The surface covered by this nanobody lay on a SnoaL-like domain-containing protein, and it had two parts: a helical face, where small alanines sat among acidic side chains, and a neighbouring strand that offered backbone hydrogen bonds and hydrophobic contacts. Every structure and binding outcome here was computed, and none was measured.

The target sequence: MTDPVEVVDAYFAGVTAADPQAVADLFAADAVLQNAAGTLTGADAIRRMYENGLAPGAMKPNPKLLVVDGENVAVEIDLIANGSAVALADFFTIRNGKIERLAIYSLTPTDGRLFDKVGVDPDAA

The starting nanobody: EVQLVESGGGVVQPGGSLRLSCAASGFTFSDYSMYWYRQAAGIERELIAYIGRSGRTIYVDSVKGRFTISRDNSENTMYLQMNSLRAEDTGLYYCARGDIPSRSRVYNLNPPLHWGQGTLVTVSS

Folding the sequences together gives this model.
């Protein structure tokens, strides 16, 4: 039985390794990812989003305060994304060892560069 | 006190193999994820492999299929089997402990403060 905290730990390791498939494997097949730019549904759409955003060395997440309650994990993050500092909070809902929902909140105003690619379904139809 | 001690580095020809070990003490080893990082001259440390508490592994693309991370919780030791070594694998290899323990409800995850001293791997003809 996979602890929700372990799933979150693996998520940040996958982002750091720039491995979109390893990240996507942590999501449930019908998982939902939300950020300021929108909502993606499904592990395959989420994988393609991370493929667009995870070049080697592009993402250096530094998770800080972590709060766990049951299926929910909230994490404050200092992120270096393509050389730019972004302050984020991630809210994970994890069930049966898989991420069912990830909501990404930003203290740093976004101009759509990173989060447009993260939050936009490339195949929206 | 938390201690991480790497060993197994050395000089090897291209195509050769080495097995690195990281002996851990001063904490409950099985409660933590573990990492291998490497540092080439003049470059900051980079993640190369991750192993979670449950044995989930994540690798950067440059080492996939060549390196295998493993852990033996009964011996408080993490390993890195390195095969098909290349000149670009030359560097100082560090083990590191993750800071997300299995039973935390709230804690601060400042950048990892628990690193080994490193073991040197030199791949040269």
């Amino acid at each position: 039985m996979t602890d929700p905290v372990e799933v979150v730990d693996a998520y940040f390791a996958g982002v750091t390794a720039a491995d979109p498939q390893a990240v996507a494997d942590l999501f449930a097949a019908d998982a939902v990812l939300q950020n300021a730019a929108g909502t993606l549904t499904g592990a395959d759409a989420i994988r393609r989003m991370y493929e667009n955003g995870l070049a080697p060395g592009a993402m250096k997440p530094n998770p800080k305060l972590l709060v766990v309650d049951g299926e929910n994990v909230a994490v404050e993050i200092d992120l270096i994304a393509n050389g730019s500092a972004v302050a984020l909070a991630d809210f994970f809902t994890i069930r049966n060892g898989k991420i069912e929902r990830l909501a990404i909140y930003s203290l740093t105003p976004t101009d759509g560069r990173l989060f447009d690619k993260v939050g936009v379904d490339p195949d929206a139809a | 006190e938390v201690q991480l001690v790497e060993s197994g580095g050395g000089v090897v020809q291209p195509g050769g193999s080495l097995r690195l070990s990281c002996a851990a003490s001063g904490f409950t080893f099985s409660d933590y994820s573990m990492y291998w990082y490497r540092q080439a001259a003049g470059i900051e440390r980079e993640l190369i492999a991750y192993i979670g508490r449950s044995g989930r592994t994540i690798y950067v693309d440059s080492v996939k299929g060549r390196f295998t991370i493993s852990r033996d919780n009964s011996e408080n030791t993490m390993y890195l089997q390195m095969n098909s070594l290349r000149a670009e694998d030359t560097g100082l290899y560090y083990c590191a402990r993750g800071d997300i323990p299995s039973r935390s409800r709230v804690y601060n995850l400042n950048p990892p403060l628990h690193w080994g001293q490193g073991t040197l791997v030199t791949v040269s003809s």

Numbering runs sequentially along each chain, without an antibody scheme. At the start, the binder's CDR2 and nearby framework covered the helical face, while CDR3 ran along the strand. Each variant was compared with the best design so far, which we will call the reference.

## Variant 1: I58V

Carrying I58V, the binder formed a predicted interaction far weaker than that of the starting reference. Ile58, in CDR2, had rested against target Ala10, Ala13, Gly14 and Ala22. Such small residues leave room for a hydrophobic side chain, and valine, one carbon smaller, may have underfilled it. The variant could not be placed reliably on the target, so its contacts were unknown.

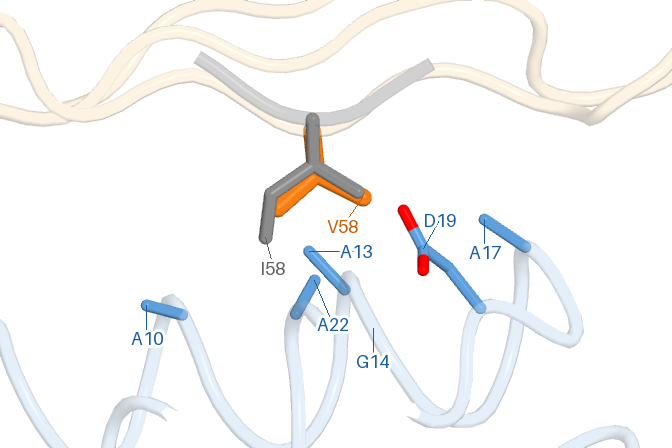
I58V beside target Ala10, Ala13, Gly14 and Ala22, with the old side chain gray, the new one orange and the target's residues blue. The close-ups each come from a single predicted structure, whose polar contacts are dashed; the discussion ignores those that don't recur across predictions.

## Variant 2: R105E

Once the binder acquired R105E, the complex was predicted to be less stable. Arg105, in CDR3, had made a backbone hydrogen bond with target Val68 and a salt bridge with target Asp69. Glutamate would put one negative charge near another, a plausible cause, although no dependable binding arrangement emerged to confirm it.

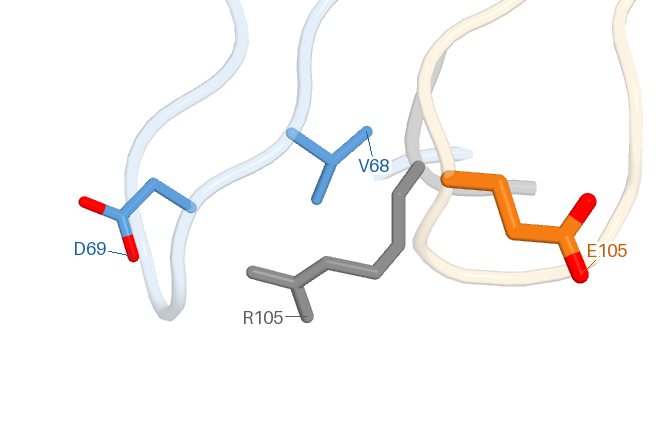
R105E with target Val68 and Asp69.

## Variant 3: R56H

R56H left the nanobody a stronger predicted binder. In CDR2, Arg56 had leaned on target Leu26, whereas His56 lay against target Met1. A compact ring can pair well with methionine's flexible, sulfur-containing side chain, which may explain the gain. This variant became the reference.

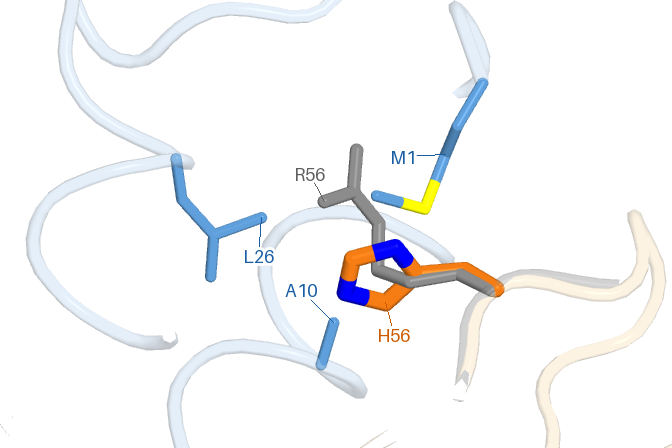
R56H with target Met1, Ala10 and Leu26.

## Variant 4: I58F

With I58F, the modelled interaction was far weaker than that of the reference. Binder Ile58 had fitted over the target's alanine and glycine patch, but the phenylalanine variant found no reliable placement. A rigid aromatic ring was probably too bulky there. Taken with valine, this suggested that being hydrophobic was not sufficient.

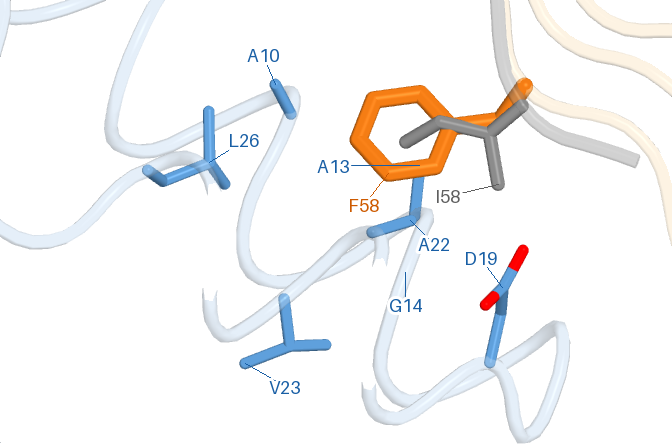
I58F among target Ala10, Ala13, Gly14, Ala22 and Leu26.

## Variant 5: R103K/V106I

After R103K/V106I, both in CDR3, the computed complex was less stable. Binder position 103 had no consistent target contact as either arginine or lysine. Binder Val106 had grazed target Leu65 and Leu66, while the larger isoleucine settled against target Val67. These contacts did not explain the loss, and neither substitution could be blamed alone.

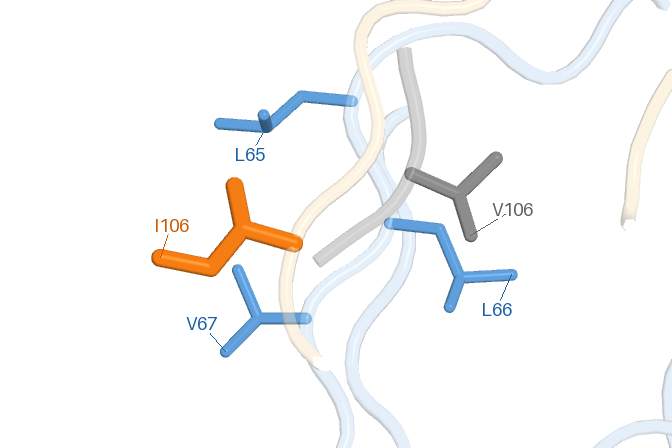
V106I near target Leu65, Leu66 and Val67, with the old binder laid onto the new pose.

## Variant 6: S104G

S104G made the nanobody a stronger binder in the prediction. This CDR3 position only brushed target Val68, before and after, so no new contact accounted for the gain. Glycine permits backbone angles that serine disfavors, and it may have let the loop sit more comfortably. The substitution joined R56H in the reference.

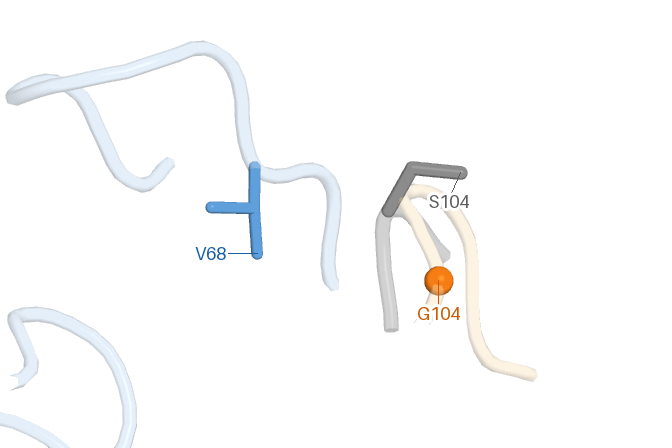
S104G beside target Val68.

## Variant 7: G55T

Carrying G55T, the binder had a far weaker predicted interaction than the reference. Gly55, in CDR2, had been just within reach of target Glu6, and threonine held no steady contact. Elsewhere, binder Asn110 gained contact with target Lys60 and a backbone hydrogen bond to target Asn62, which did not compensate. A branched side chain may have strained a turn suited to glycine.

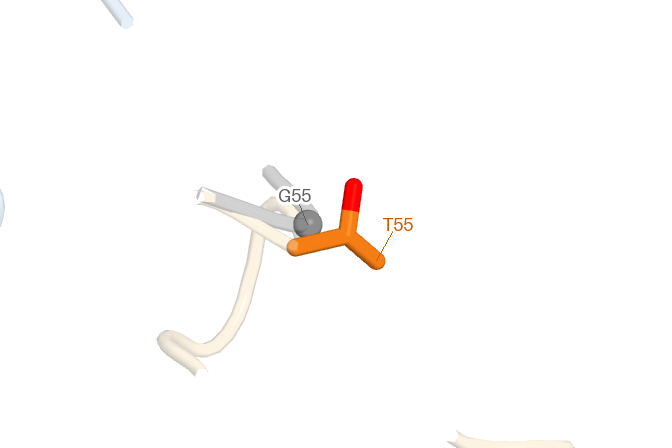
G55T, with no target residue close enough to be drawn.

## Variant 8: I58L

When the binder took on I58L, the modelled complex became less stable. In this reference, binder Ile58 covered target Ala10, Ala13 and Gly14; leucine kept the latter two but exchanged Ala10 for Ala22. Binder Pro101 also gained contact with target Leu66, while binder Arg53 lost its packing against target Glu6. Since leucine and isoleucine are the same size, the position of the branch appeared to matter.

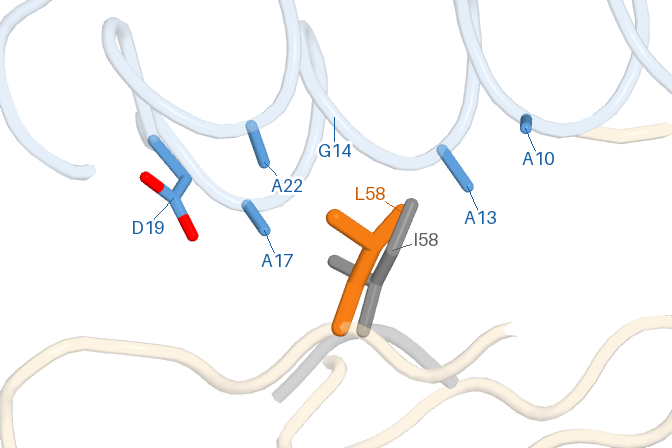
I58L with target Ala10, Ala13, Gly14 and Ala22.

## Variant 9: R53L

R53L left the nanobody a far weaker predicted binder. Arg53, in CDR2, had formed a salt bridge with target Asp3 and lain along target Glu6. Leucine kept only the backbone hydrogen bond to Glu6, although binder Ser54 gained contact with target Met1. The likely cost was the loss of a positive charge facing an acidic patch.

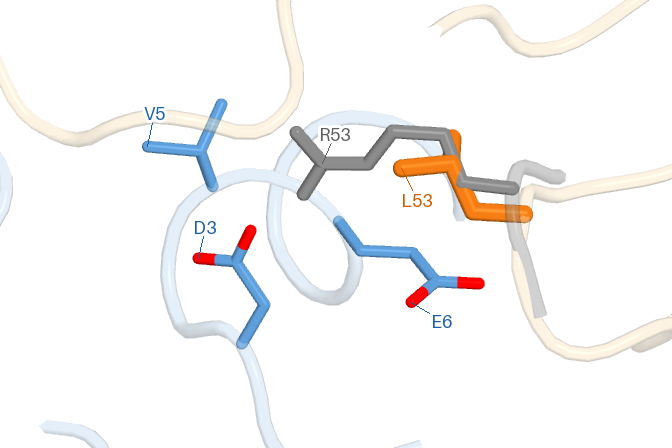
R53L with target Asp3, Val5 and Glu6.

## Variant 10: P101D/N110G

With P101D/N110G, the computed interaction was stronger than that of the reference. Both CDR3 positions were peripheral: residue 101 skimmed target Val5 before and after, and residue 110 moved its faint contact from target Lys64 to Asn62. Nearby, however, binder Ile100 gained packing against target Pro63, and binder Val106 against target Lys64 and Leu65. The loop may have settled better along the strand, though neither substitution could be credited alone. Both were carried forward.

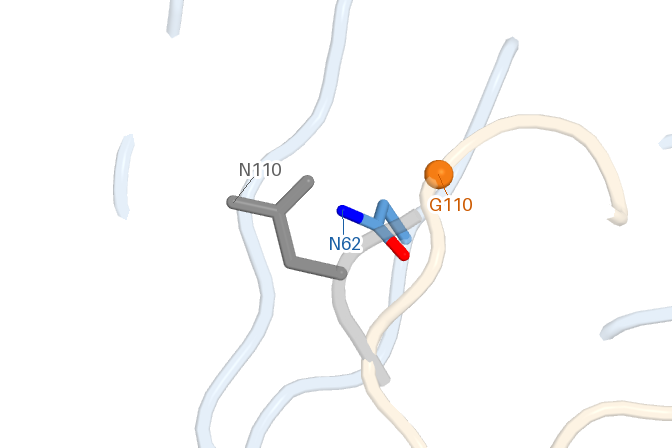
N110G near target Asn62, with the old binder laid onto the new pose.

## Variant 11: S33D/G55F

Once the binder acquired S33D/G55F, the predicted complex was far less stable. Ser33, in CDR1, had hydrogen-bonded to target Asp9, whereas aspartate pressed a negative charge against target Glu6 and Asp9. Binder Tyr50 also lost its hydrogen bond to Asp9, amid other shifts in packing. In CDR2, Phe55 hardly reached target Glu6, like the glycine before it. Charge repulsion was a likely cause, but losing that glycine may also have contributed.

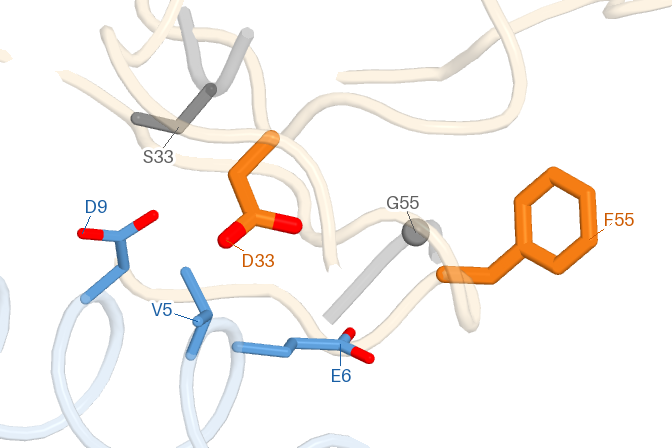
S33D/G55F with target Val5, Glu6 and Asp9.

## Variant 12: N108T

N108T left the nanobody about as good a binder in the prediction. Asn108, in CDR3, had only glanced off target Asn62 and Pro63, and threonine made no lasting contact. There was apparently little to lose in exchanging these small polar residues, and the reference kept asparagine.

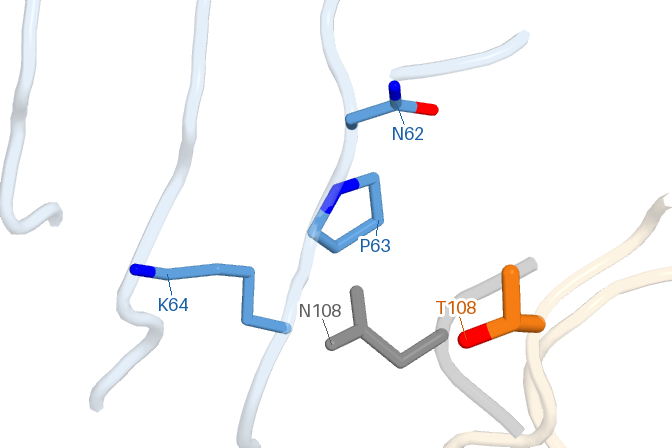
N108T with target Asn62, Pro63 and Lys64.

## Variant 13: I100H/R103L

Carrying I100H/R103L in CDR3, the binder formed a far weaker modelled interaction. Binder Ile100 had nestled against target Pro63 and Leu66, while the more polar histidine met target Val5 instead. Binder residue 103 lost its marginal contact with target Val68. Binder Tyr50 also lost its hydrogen bond to target Asp9, and binder Val106 its contact with target Leu65. Disrupted hydrophobic packing at position 100 seemed the likelier cause, but the substitutions were not tried separately.

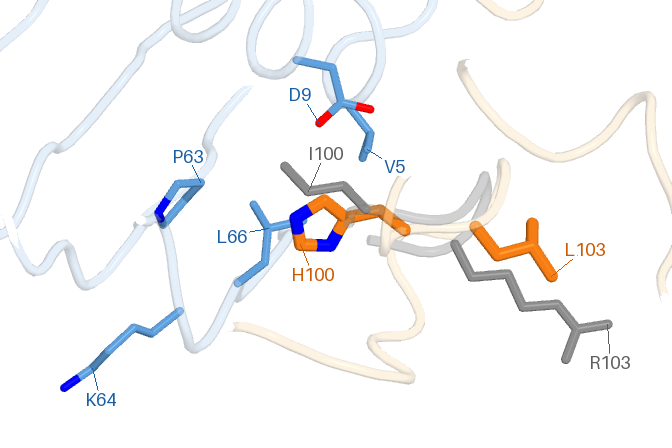
I100H/R103L with target Val5, Asp9, Pro63 and Leu66.

## Variant 14: G110D

After G110D, the complex was predicted to be about as stable as before. Gly110, in CDR3, had lightly touched target Asn62, and aspartate found no regular partner. Glycine's special flexibility therefore seemed unnecessary here. The reference was unchanged.

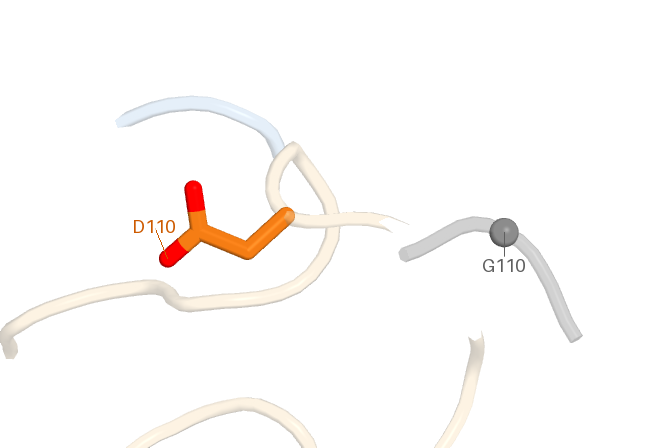
G110D, with the old binder laid onto the new pose and no target residue near enough to be drawn.

## Variant 15: N108L/G110E

N108L/G110E left predicted binding roughly equal to that of the reference. In CDR3, Leu108 rested against target Lys64, replacing asparagine's faint contacts with target Asn62 and Pro63, while Glu110 lost glycine's light touch on Asn62. Both positions appeared tolerant of quite different chemistry, and neither substitution was kept.

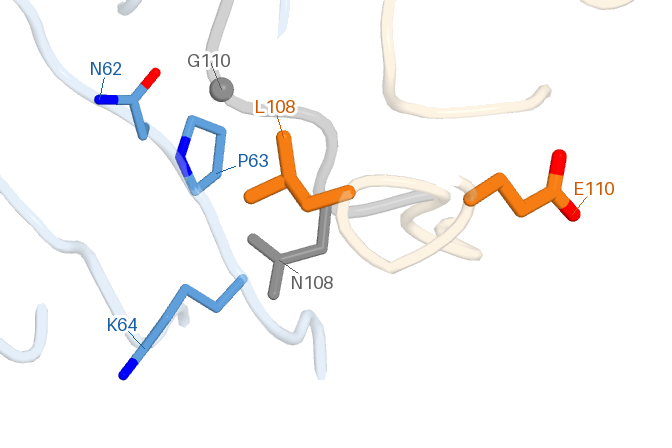
N108L/G110E with target Asn62, Pro63 and Lys64.

## Variant 16: G52K

With G52K, the computed interaction was far weaker than that of the reference. Gly52, in CDR2, had made only slight contact with target Glu6, and the lysine variant gave no trustworthy pose. A positive charge might seem suited to this acidic region, but there was probably no room for a long side chain so near the helix.

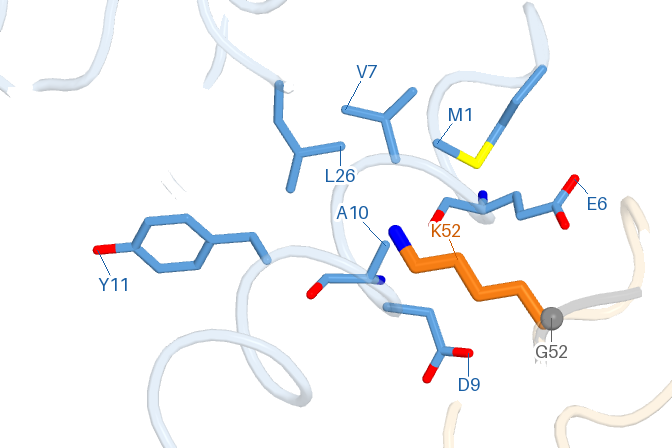
G52K near target Glu6, Val7, Asp9 and Ala10, with the variant laid onto the earlier design's pose.

## Variant 17: H56Q

When the binder took on H56Q, the modelled complex became far less stable. His56, in CDR2, had lain against target Met1, while glutamine merely skirted target Ala10 and Leu26. Of the three residues tried here, only histidine packed against that methionine, supporting the inference that its ring suited the site. Histidine stayed.

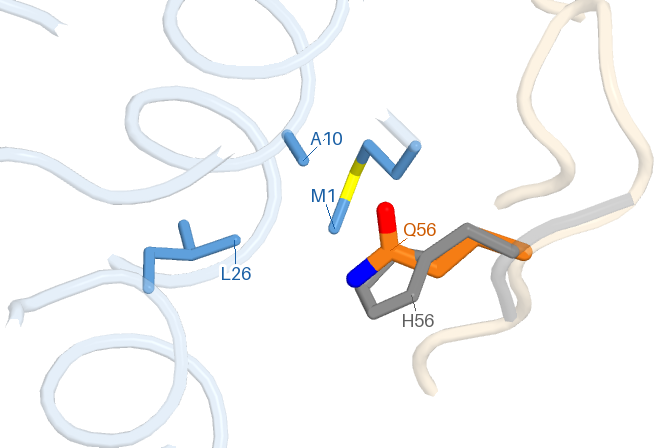
H56Q with target Met1, Ala10 and Leu26.

## What the predictions favored

The best design overall was variant 10, carrying R56H/P101D/S104G/N110G. It was predicted to bind far better than the start, with a confidently modelled interface.

Its sequence: EVQLVESGGGVVQPGGSLRLSCAASGFTFSDYSMYWYRQAAGIERELIAYIGRSGHTIYVDSVKGRFTISRDNSENTMYLQMNSLRAEDTGLYYCARGDIDSRGRVYNLGPPLHWGQGTLVTVSS

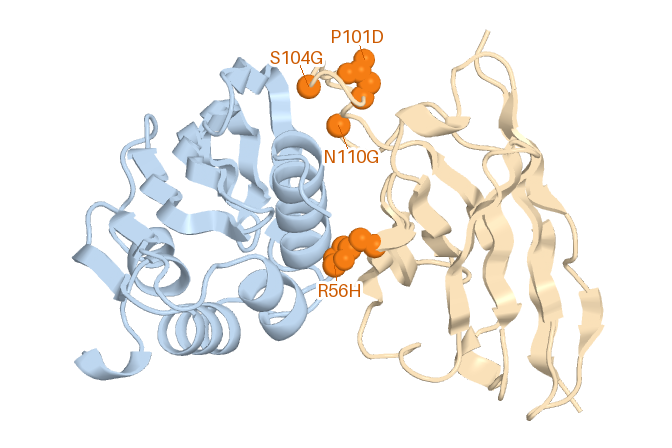
The whole final complex, with the target pale blue, the binder pale orange and the side chains that differ from the start as orange spheres.

On the helical face, the predictions favored isoleucine at binder position 58 over the alanine-rich patch, histidine at 56 against target Met1, and arginine at 53 beside target Asp3 and Glu6. Binder Ser33 and Tyr50 supplied hydrogen bonds to target Asp9, as binder Ser54 did to target Glu6. The framework, which was not varied at these sites, added hydrophobic contacts through Leu47 and Val60, and salt bridges from binder Glu44 to target Lys60 and from binder Lys64 to target Asp19.

Along the strand, the favored design placed the binder's hydrophobic Ile100 and Val106 against target Pro63 through Leu66, with glycine at binder position 104. Arginine was preferred to glutamate at 105, although its initial salt bridge was not among the final contacts. Binder positions 108 and 110 accepted several side chains.

The predictions argued against bringing acidic residues close to the target's acids, changing the size or branching of binder Ile58, or replacing binder Gly52 and Gly55 with larger residues. Overall, they favored closely fitted hydrophobic side chains, hydrogen-bond donors and positive charge facing the acidic patch, and glycines where the loops seemed to need room.